# Substitutions in a minibinder against a Bacteroidota cytochrome c domain protein

The target was a Planctomycete-type cytochrome c domain-containing protein from a Bacteroidota bacterium, possibly just one domain of it. The site spanned helices and loops with acidic, basic and aromatic side chains.

Target sequence: MKIKITFTLFLTVAVLITRCKKESVDSIQCDTTGWIPDSIRYSNTVAPILSQHCTGCHNSTIMQGNVNLSGYDNAKKYADNDLLLGTMAHLKHYKKMPNDGTKVSHDKICKVKFWIDNGALNN

Starting 70-residue binder: FREEVRRLYRDMLREFRDNLNAFLQHPQPDEDDEDDEEEIREAARRILRRAQRNFLRRVAEELIRRLLQQ

Co-folded model of the target and the binder:
């Protein structure tokens, strides 16, 4: 049996999975025309957004709701379990954040989503 | 190589389970809405997709590392 056939099938499946699922599931509509993954980073975009809107109540001291968003490792955890984006965007099944009834601007929500969709890298 | 990929796959399943459990334990504002089940399923699909992407990235990094070392 030739290993080339197995390798080709594996590569084809991997490409199909990444294309279809990424495009078909996102309920937040964002226009990312002209956005470059390397220009929307944790350090220059996501961390400032979280600092401005979230970590006043969700830090290592206060931990409101048992949630800490200070630092990359904590932010990545909530990016990967869907709670960061879902709560910021006020999606139906998520507790709405910030607690004061305001909503982070759509542009900032889309930047966070773009960072998450690109792997939530510590960049 | 096969053993490292198997380990990475187990990590992916653990990440999915842990992240889904965290999502499900989060307080829900609309507990009485039966349409929430579809939203929960969509969230689970996103969580799974993120775990799968992490797995594929790690497998690709391991493959590249082995090819460069020969």
């Amino acid at each position: 049996m030739k290993i080339k056939i197995t390798f080709t099938l594996f590569l084809t499946v991997a490409v199909l999975i990444t294309r279809c699922k990424k495009e078909s599931v996102d309920s937040i509509q964002c226009d990312t025309t002209g956005w470059i993954p390397d220009s929307i980073r944790y350090s220059n975009t996501v961390a400032p957004i979280l600092s401005q809107h979230c970590t006043g109540c969700h830090n290592s001291t206060i931990m409101q709701g048992n949630v800490n968003l200070s630092g990359y490792d904590n932010a990545k955890k909530y990016a990967d379990n869907d709670l960061l984006l879902g709560t910021m965007a006020h999606l139906k099944h998520y507790k709405k954040m910030p607690n004061d009834g305001t909503k982070v601007s759509h542009d900032k929500i889309c930047k966070v989503k773009f960072w998450i969709d690109n792997g939530a890298l510590n960049n | 190589f096969r053993e490292e990929v198997r380990r990475l796959y187990r990590d992916m399943l653990r990440e999915f389970r842990d992240n889904l459990n965290a999502f499900l334990q989060h307080p829900q504002p609309d507990e009485d809405d039966e349409d929430d089940e579809e939203e929960i399923r969509e969230a689970a699909r996103r969580i799974l997709r993120r775990a799968q992407r992490n797995f594929l990235r790690r497998v690709a990094e391991e493959l590249i590392r082995r090819l460069l070392q020969q």

All structures and binding effects described here were computed, and none was measured. The starting binder had no reliable modelled position on the target. Each mutant was built from, and compared with, the best design up to that point, called the parent sequence.

## p.Pro27Trp

Predicted binding to the target under p.Pro27Trp was greatly improved. The binder now adopted a well-defined pose, with Trp27, in the loop between its helices, resting against target His93 and Tyr94. The broad indole ring probably gave these aromatic residues a surface that proline could not. This mutant became the parent sequence.

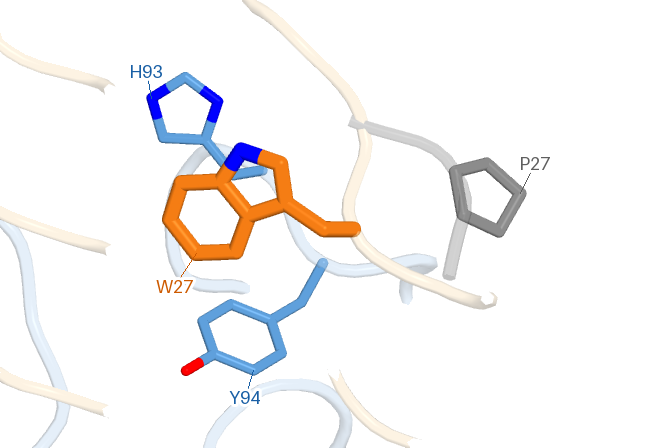
The p.Pro27Trp substitution near target His93 and Tyr94, with the old binder laid onto the new pose, the old side chain gray, the new one orange and target residues blue. Each close-up shows one of several predicted models, with close polar atoms joined by dashes; the description keeps to bonds found in a majority of the models.

## p.Ile47Ser and p.Arg50His

Carrying p.Ile47Ser and p.Arg50His, the binder was predicted to be far weaker than the parent sequence. In the binder's second helix, Ile47 had lain against target Asn81, while Arg50 had hydrogen-bonded to the target's Asp80 backbone and formed a salt bridge with Asp82. No dependable pose remained. Either substitution could have been responsible, and both were dropped.

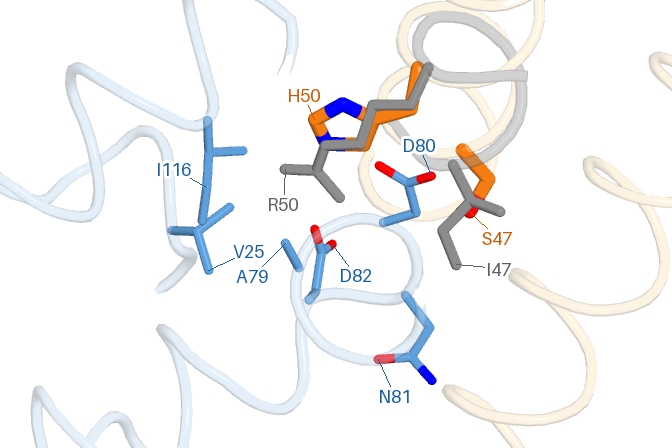
Substitutions p.Ile47Ser and p.Arg50His beside target Asp80, Asn81 and Asp82.

## p.Arg50Val

Following p.Arg50Val, the binder was expected to bind more weakly. Valine still touched target Asp80 but lost arginine's hydrogen bond and salt bridge. Its short side chain apparently offered too little in exchange, so Arg50 stayed.

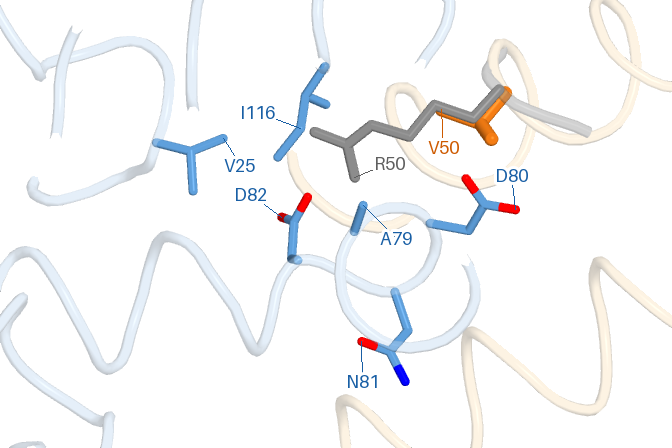
The p.Arg50Val substitution near target Asp80 and Asp82.

## p.Glu38Met and p.Asn54Asp

Modelled binding under p.Glu38Met and p.Asn54Asp was essentially preserved. In the second helix, Met38 reached target Lys22, whereas glutamate had lacked a steady partner. Asn54 had hydrogen-bonded to target Lys76 and Asp80; aspartate formed a salt bridge with the lysine but put like charge beside Asp80. Gains, including a few elsewhere, may have offset that repulsion. Neither substitution was kept.

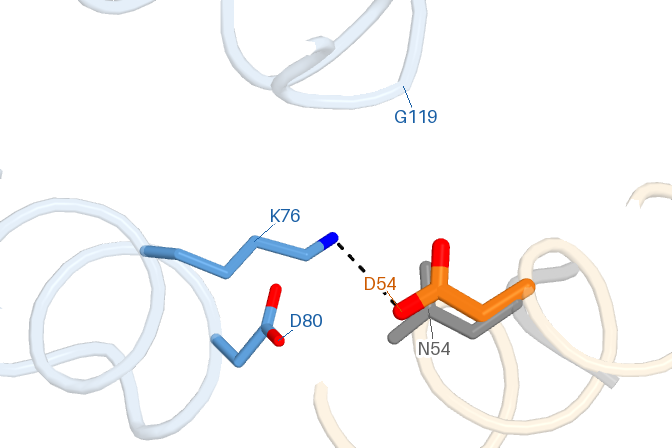
The p.Asn54Asp substitution near target Lys76 and Asp80.

## p.Phe1Leu and p.Phe23Tyr

Carrying p.Phe1Leu and p.Phe23Tyr, the binder was predicted to be stronger than the parent sequence. Binder position 1 made no lasting target contact either way, and Tyr23, in the first helix, lay against target Asp82 and Tyr94 as phenylalanine had. Elsewhere, binder Gln28 replaced Trp27 against Tyr94, Ala22 met target Asn81, and Arg50 gained a hydrogen bond to the target's Ala79 backbone. These shifts may have helped, but neither substitution could be credited alone. Both were carried forward.

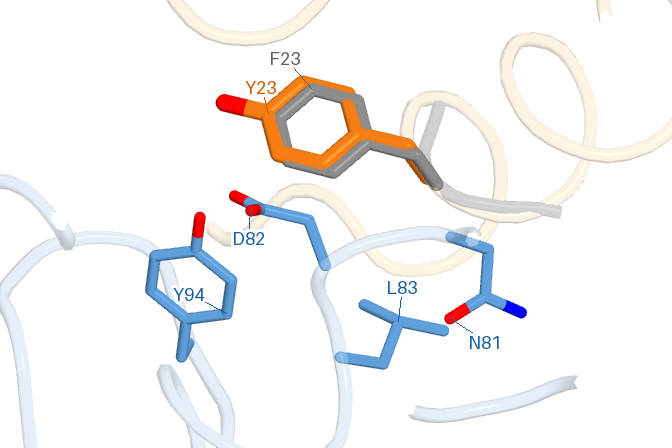
The p.Phe23Tyr substitution near target Asp82 and Tyr94.

## p.Arg46Lys

Following p.Arg46Lys, the binder was computed to bind far more weakly. Arg46, in the second helix, had rested on target Val25 and Asp26 and formed salt bridges with Asp26 and Asp82. Lysine kept the charge, yet the model no longer settled on a pose. Spanning those acids probably required arginine's longer reach and broad guanidinium group, and Arg46 was retained.

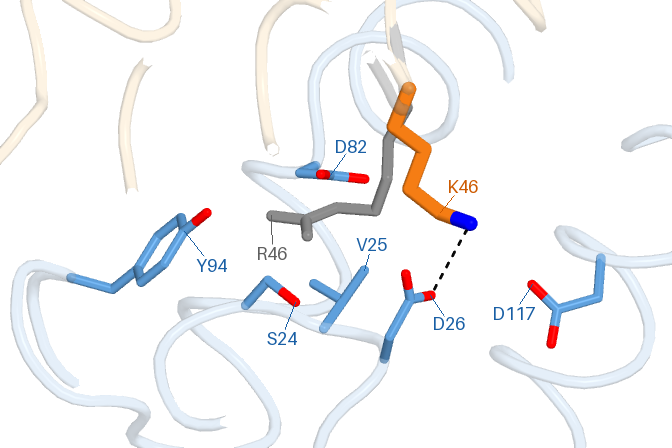
The p.Arg46Lys substitution near target Val25, Asp26 and Asp82.

## p.Arg46Asn

Predicted binding under p.Arg46Asn was severely impaired. The short, neutral amide hydrogen-bonded to target Asp26 but could not replace the salt bridges. Binder Glu42 gained a hydrogen bond to target Ser24, though it also approached the like-charged Asp26. The mutant was discarded.

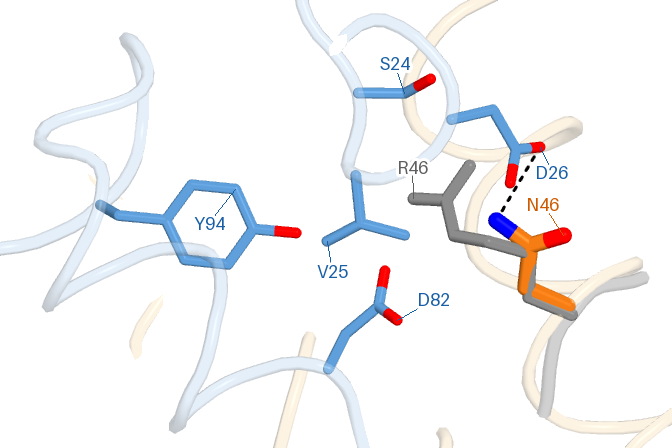
The p.Arg46Asn substitution near target Ser24, Asp26 and Asp82.

## p.Arg53Tyr

Carrying p.Arg53Tyr, the binder was expected to be weaker than the parent sequence. From the second helix, Arg53 had hydrogen-bonded to the backbone of target Ile116 and Asp117 and lain against Gly119. Tyrosine kept only the Gly119 contact, suggesting that the backbone bonds mattered. Arginine stayed.

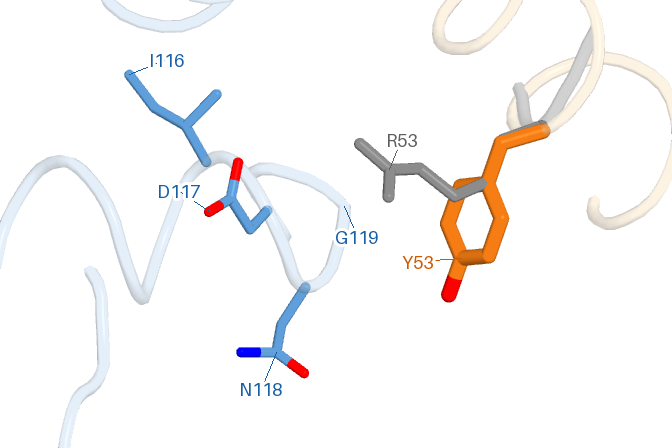
The p.Arg53Tyr substitution near target Ile116, Asp117 and Gly119.

## p.Ala43Gly

Following p.Ala43Gly, the modelled binder held the target more weakly. Ala43 had only grazed target Asp82, and glycine made no steady contact. So small a loss explained little; glycine may instead have loosened the second helix. It was not kept.

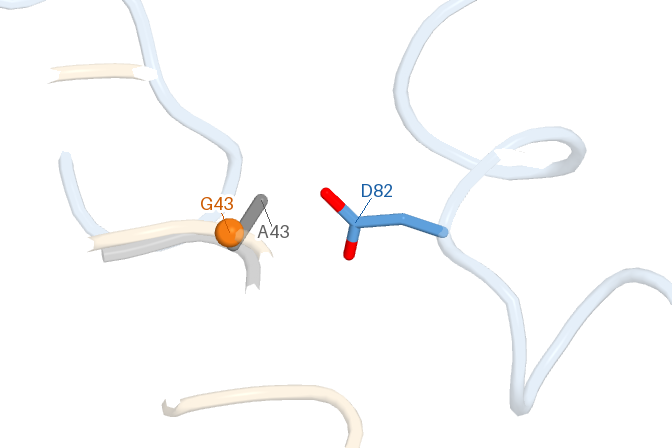
The p.Ala43Gly substitution near target Asp82.

## p.Arg53Lys

Computed binding under p.Arg53Lys was impaired. Lysine kept the hydrogen bond to the target's Asp117 backbone but lost Ile116 and Gly119. Lysine and tyrosine each reproduced only part of arginine's role, which apparently combined hydrogen bonding with packing. The parent sequence stood.

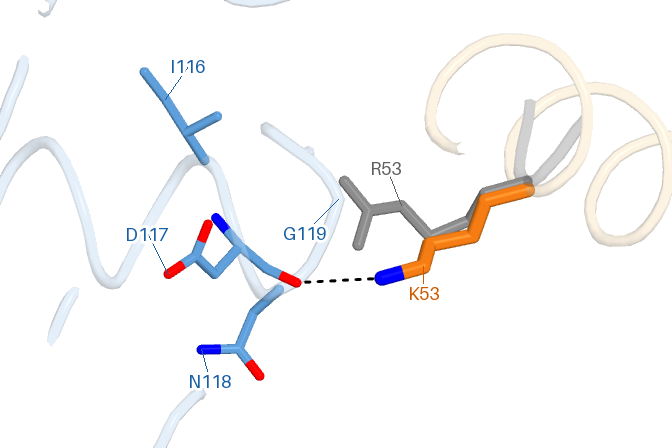
The p.Arg53Lys substitution near target Ile116, Asp117 and Gly119.

## p.Arg46Glu

Carrying p.Arg46Glu, the binder was predicted to be much weaker than the parent sequence. Glutamate hydrogen-bonded to target Ser24 but placed negative charge near Asp26 and Asp82, where arginine had formed salt bridges. A new bridge from binder Arg49 to target Asp26 evidently did not compensate, and the mutant was dropped.

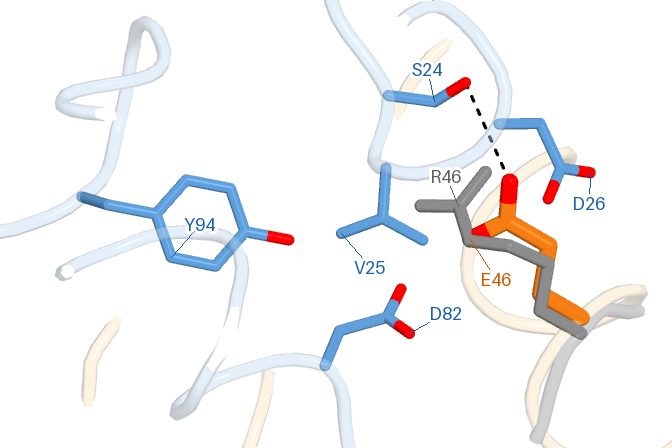
The p.Arg46Glu substitution near target Ser24, Asp26 and Asp82.

## p.Asn54Tyr

Following p.Asn54Tyr, the binder was expected to bind less strongly. The ring leaned on target Lys76, but the hydrogen bonds to Lys76 and Asp80 disappeared. Together with the earlier aspartate mutant, this suggested that a compact polar group suited the position. Asn54 remained.

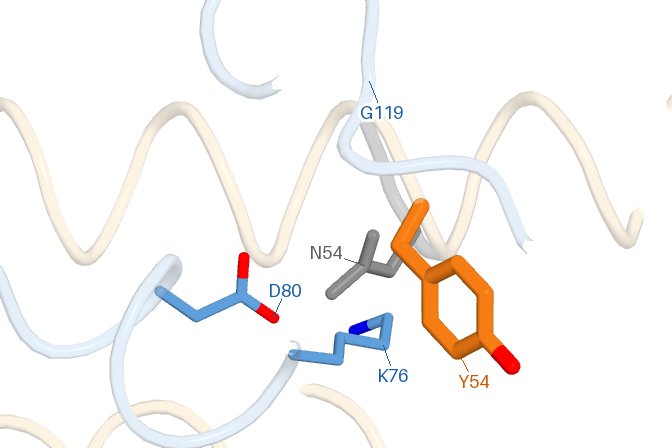
The p.Asn54Tyr substitution near target Lys76 and Asp80.

## p.Asp36Glu

Predicted binding under p.Asp36Glu was about the same. In the second helix, the longer acid exchanged a hydrogen bond to target His93 for simple packing, while binder Asp30 lost touch with that histidine. The hydrogen bond seemed dispensable, but the substitution offered no gain and was left out.

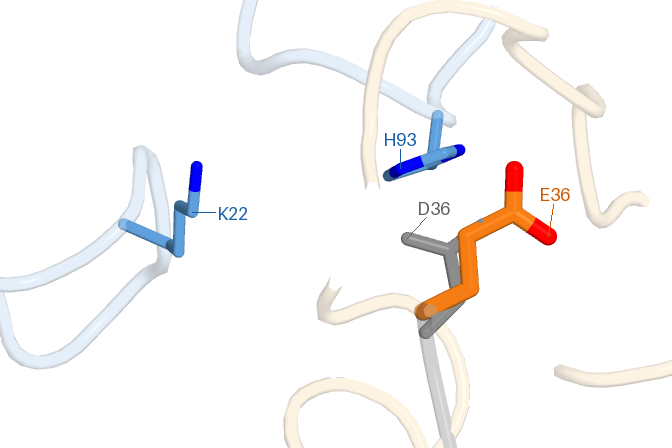
The p.Asp36Glu substitution near target Lys22 and His93.

## p.Ala22Leu

Carrying p.Ala22Leu, the binder was computed to bind much like the parent sequence. In the first helix, leucine lay against target Lys77, whereas alanine had touched Asn81. Binder Asn19, Arg46 and Arg50 also lost some contact, perhaps cancelling any benefit of the larger side chain. Ala22 was kept.

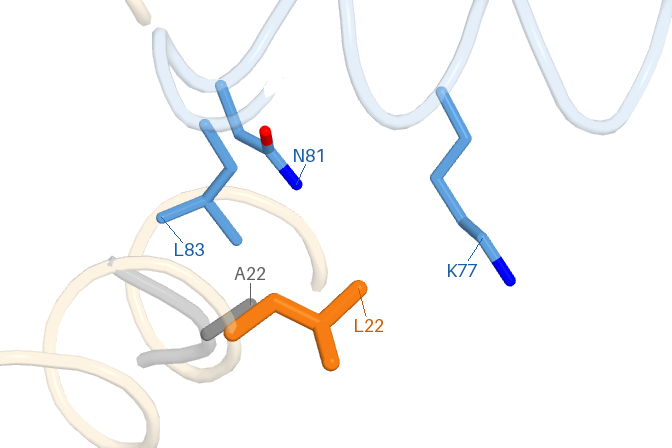
The p.Ala22Leu substitution near target Lys77 and Asn81.

## p.Arg50Tyr

Following p.Arg50Tyr, the binder was predicted to bind more strongly. Tyrosine gave up the salt bridge to target Asp82 and the backbone hydrogen bonds to Ala79 and Asp80, and instead packed across Ala79, Asp80 and Ile116. Its large ring probably covered this partly nonpolar patch as valine could not. The gain came even though binder Arg53 lost its bond to target Asp117 and neared the like-charged Lys76. This mutant became the parent sequence.

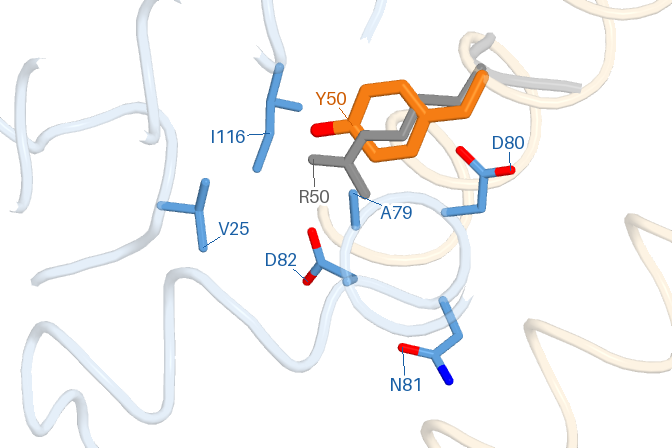
The p.Arg50Tyr substitution near target Ala79, Asp80, Asp82 and Ile116.

## p.Tyr50Arg and p.Gln69Gly

Modelled binding under p.Tyr50Arg and p.Gln69Gly was impaired. Arginine recovered its salt bridge to target Asp82 and its bond to the Asp80 backbone, but lost the packing on Ala79 and Ile116. Position 69, near the binder's end, had no steady partner either way. The preceding mutant pointed to the loss of tyrosine as the likely cause, although glycine may have contributed. Neither substitution was adopted.

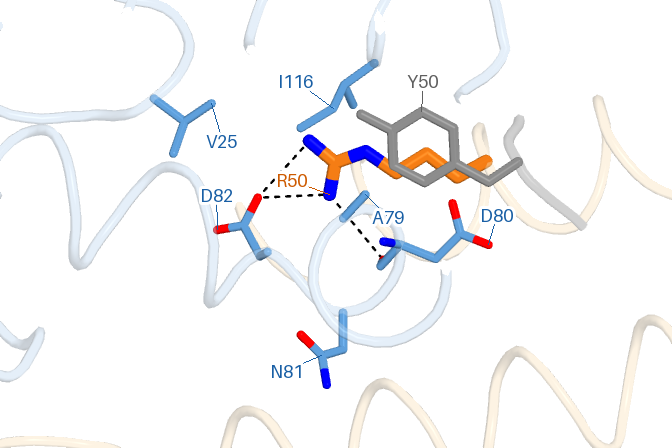
The p.Tyr50Arg substitution near target Ala79, Asp80, Asp82 and Ile116.

## p.Asp32Glu

Carrying p.Asp32Glu, the binder was expected to be weaker than the parent sequence. Asp32, in the binder's loop, had just brushed target Lys92, and glutamate made no lasting contact. The contacts did not clearly explain the decline. Asp32 stayed.

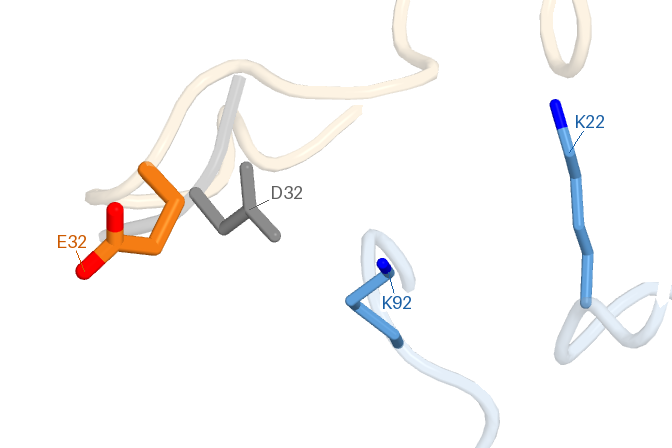
The p.Asp32Glu substitution near target Lys22 and Lys92.

## p.Gln28Glu and p.Arg53Lys

Following p.Gln28Glu and p.Arg53Lys, the binder was predicted to bind more weakly. In the loop, Glu28 kept glutamine's backbone hydrogen bonds with target His93 and its packing on His93 and Lys95, but lost Tyr94. Lys53 bonded to the target's Asp117 backbone in place of arginine's contacts with Ile116 and Gly119. Lysine alone had already been unfavorable, so glutamate's share was uncertain. Both were dropped.

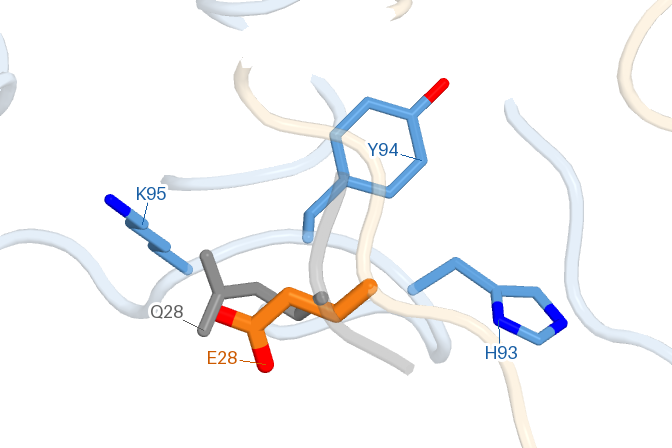
The p.Gln28Glu substitution near target His93, Tyr94 and Lys95.

## What the predictions favored

The best design carried p.Phe1Leu, p.Phe23Tyr, p.Pro27Trp and p.Arg50Tyr. It had a confidently modelled interface and was predicted to bind far better than the starting binder.

Final sequence: LREEVRRLYRDMLREFRDNLNAYLQHWQPDEDDEDDEEEIREAARRILRYAQRNFLRRVAEELIRRLLQQ

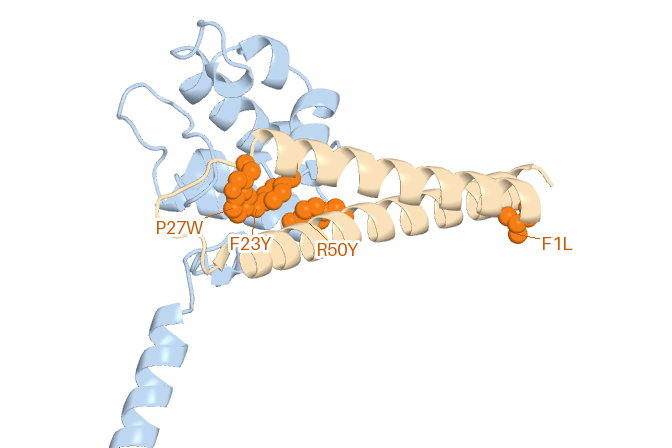
The final complex, with the target pale blue, the binder pale orange and side chains that differ from the start as orange spheres.

At the target's His93 and Tyr94 loop, the predictions favored aromatic packing, supplied by binder Trp27 and Tyr23, with the backbone of Gln28 hydrogen-bonding to His93. Nearby, binder Asp30 paired with target Lys92, though this was never tested directly.

Along the binder's second helix, they favored arginine at 46 to span target Asp26 and Asp82, and tyrosine at 50 to cover Ala79, Asp80 and Ile116. Position 53 did best with arginine against the target's Ile116 backbone and Gly119, and position 54 with a small polar residue between Lys76 and Asp80. Binder Ile47 packed on target Asn81 and Asp82, but was never varied alone.

The predictions argued most strongly against replacing Arg46, even with lysine. They also disfavored valine at 50, lysine or tyrosine at 53, tyrosine at 54, glycine at 43, glutamate at 32, and serine at 47 combined with histidine at 50.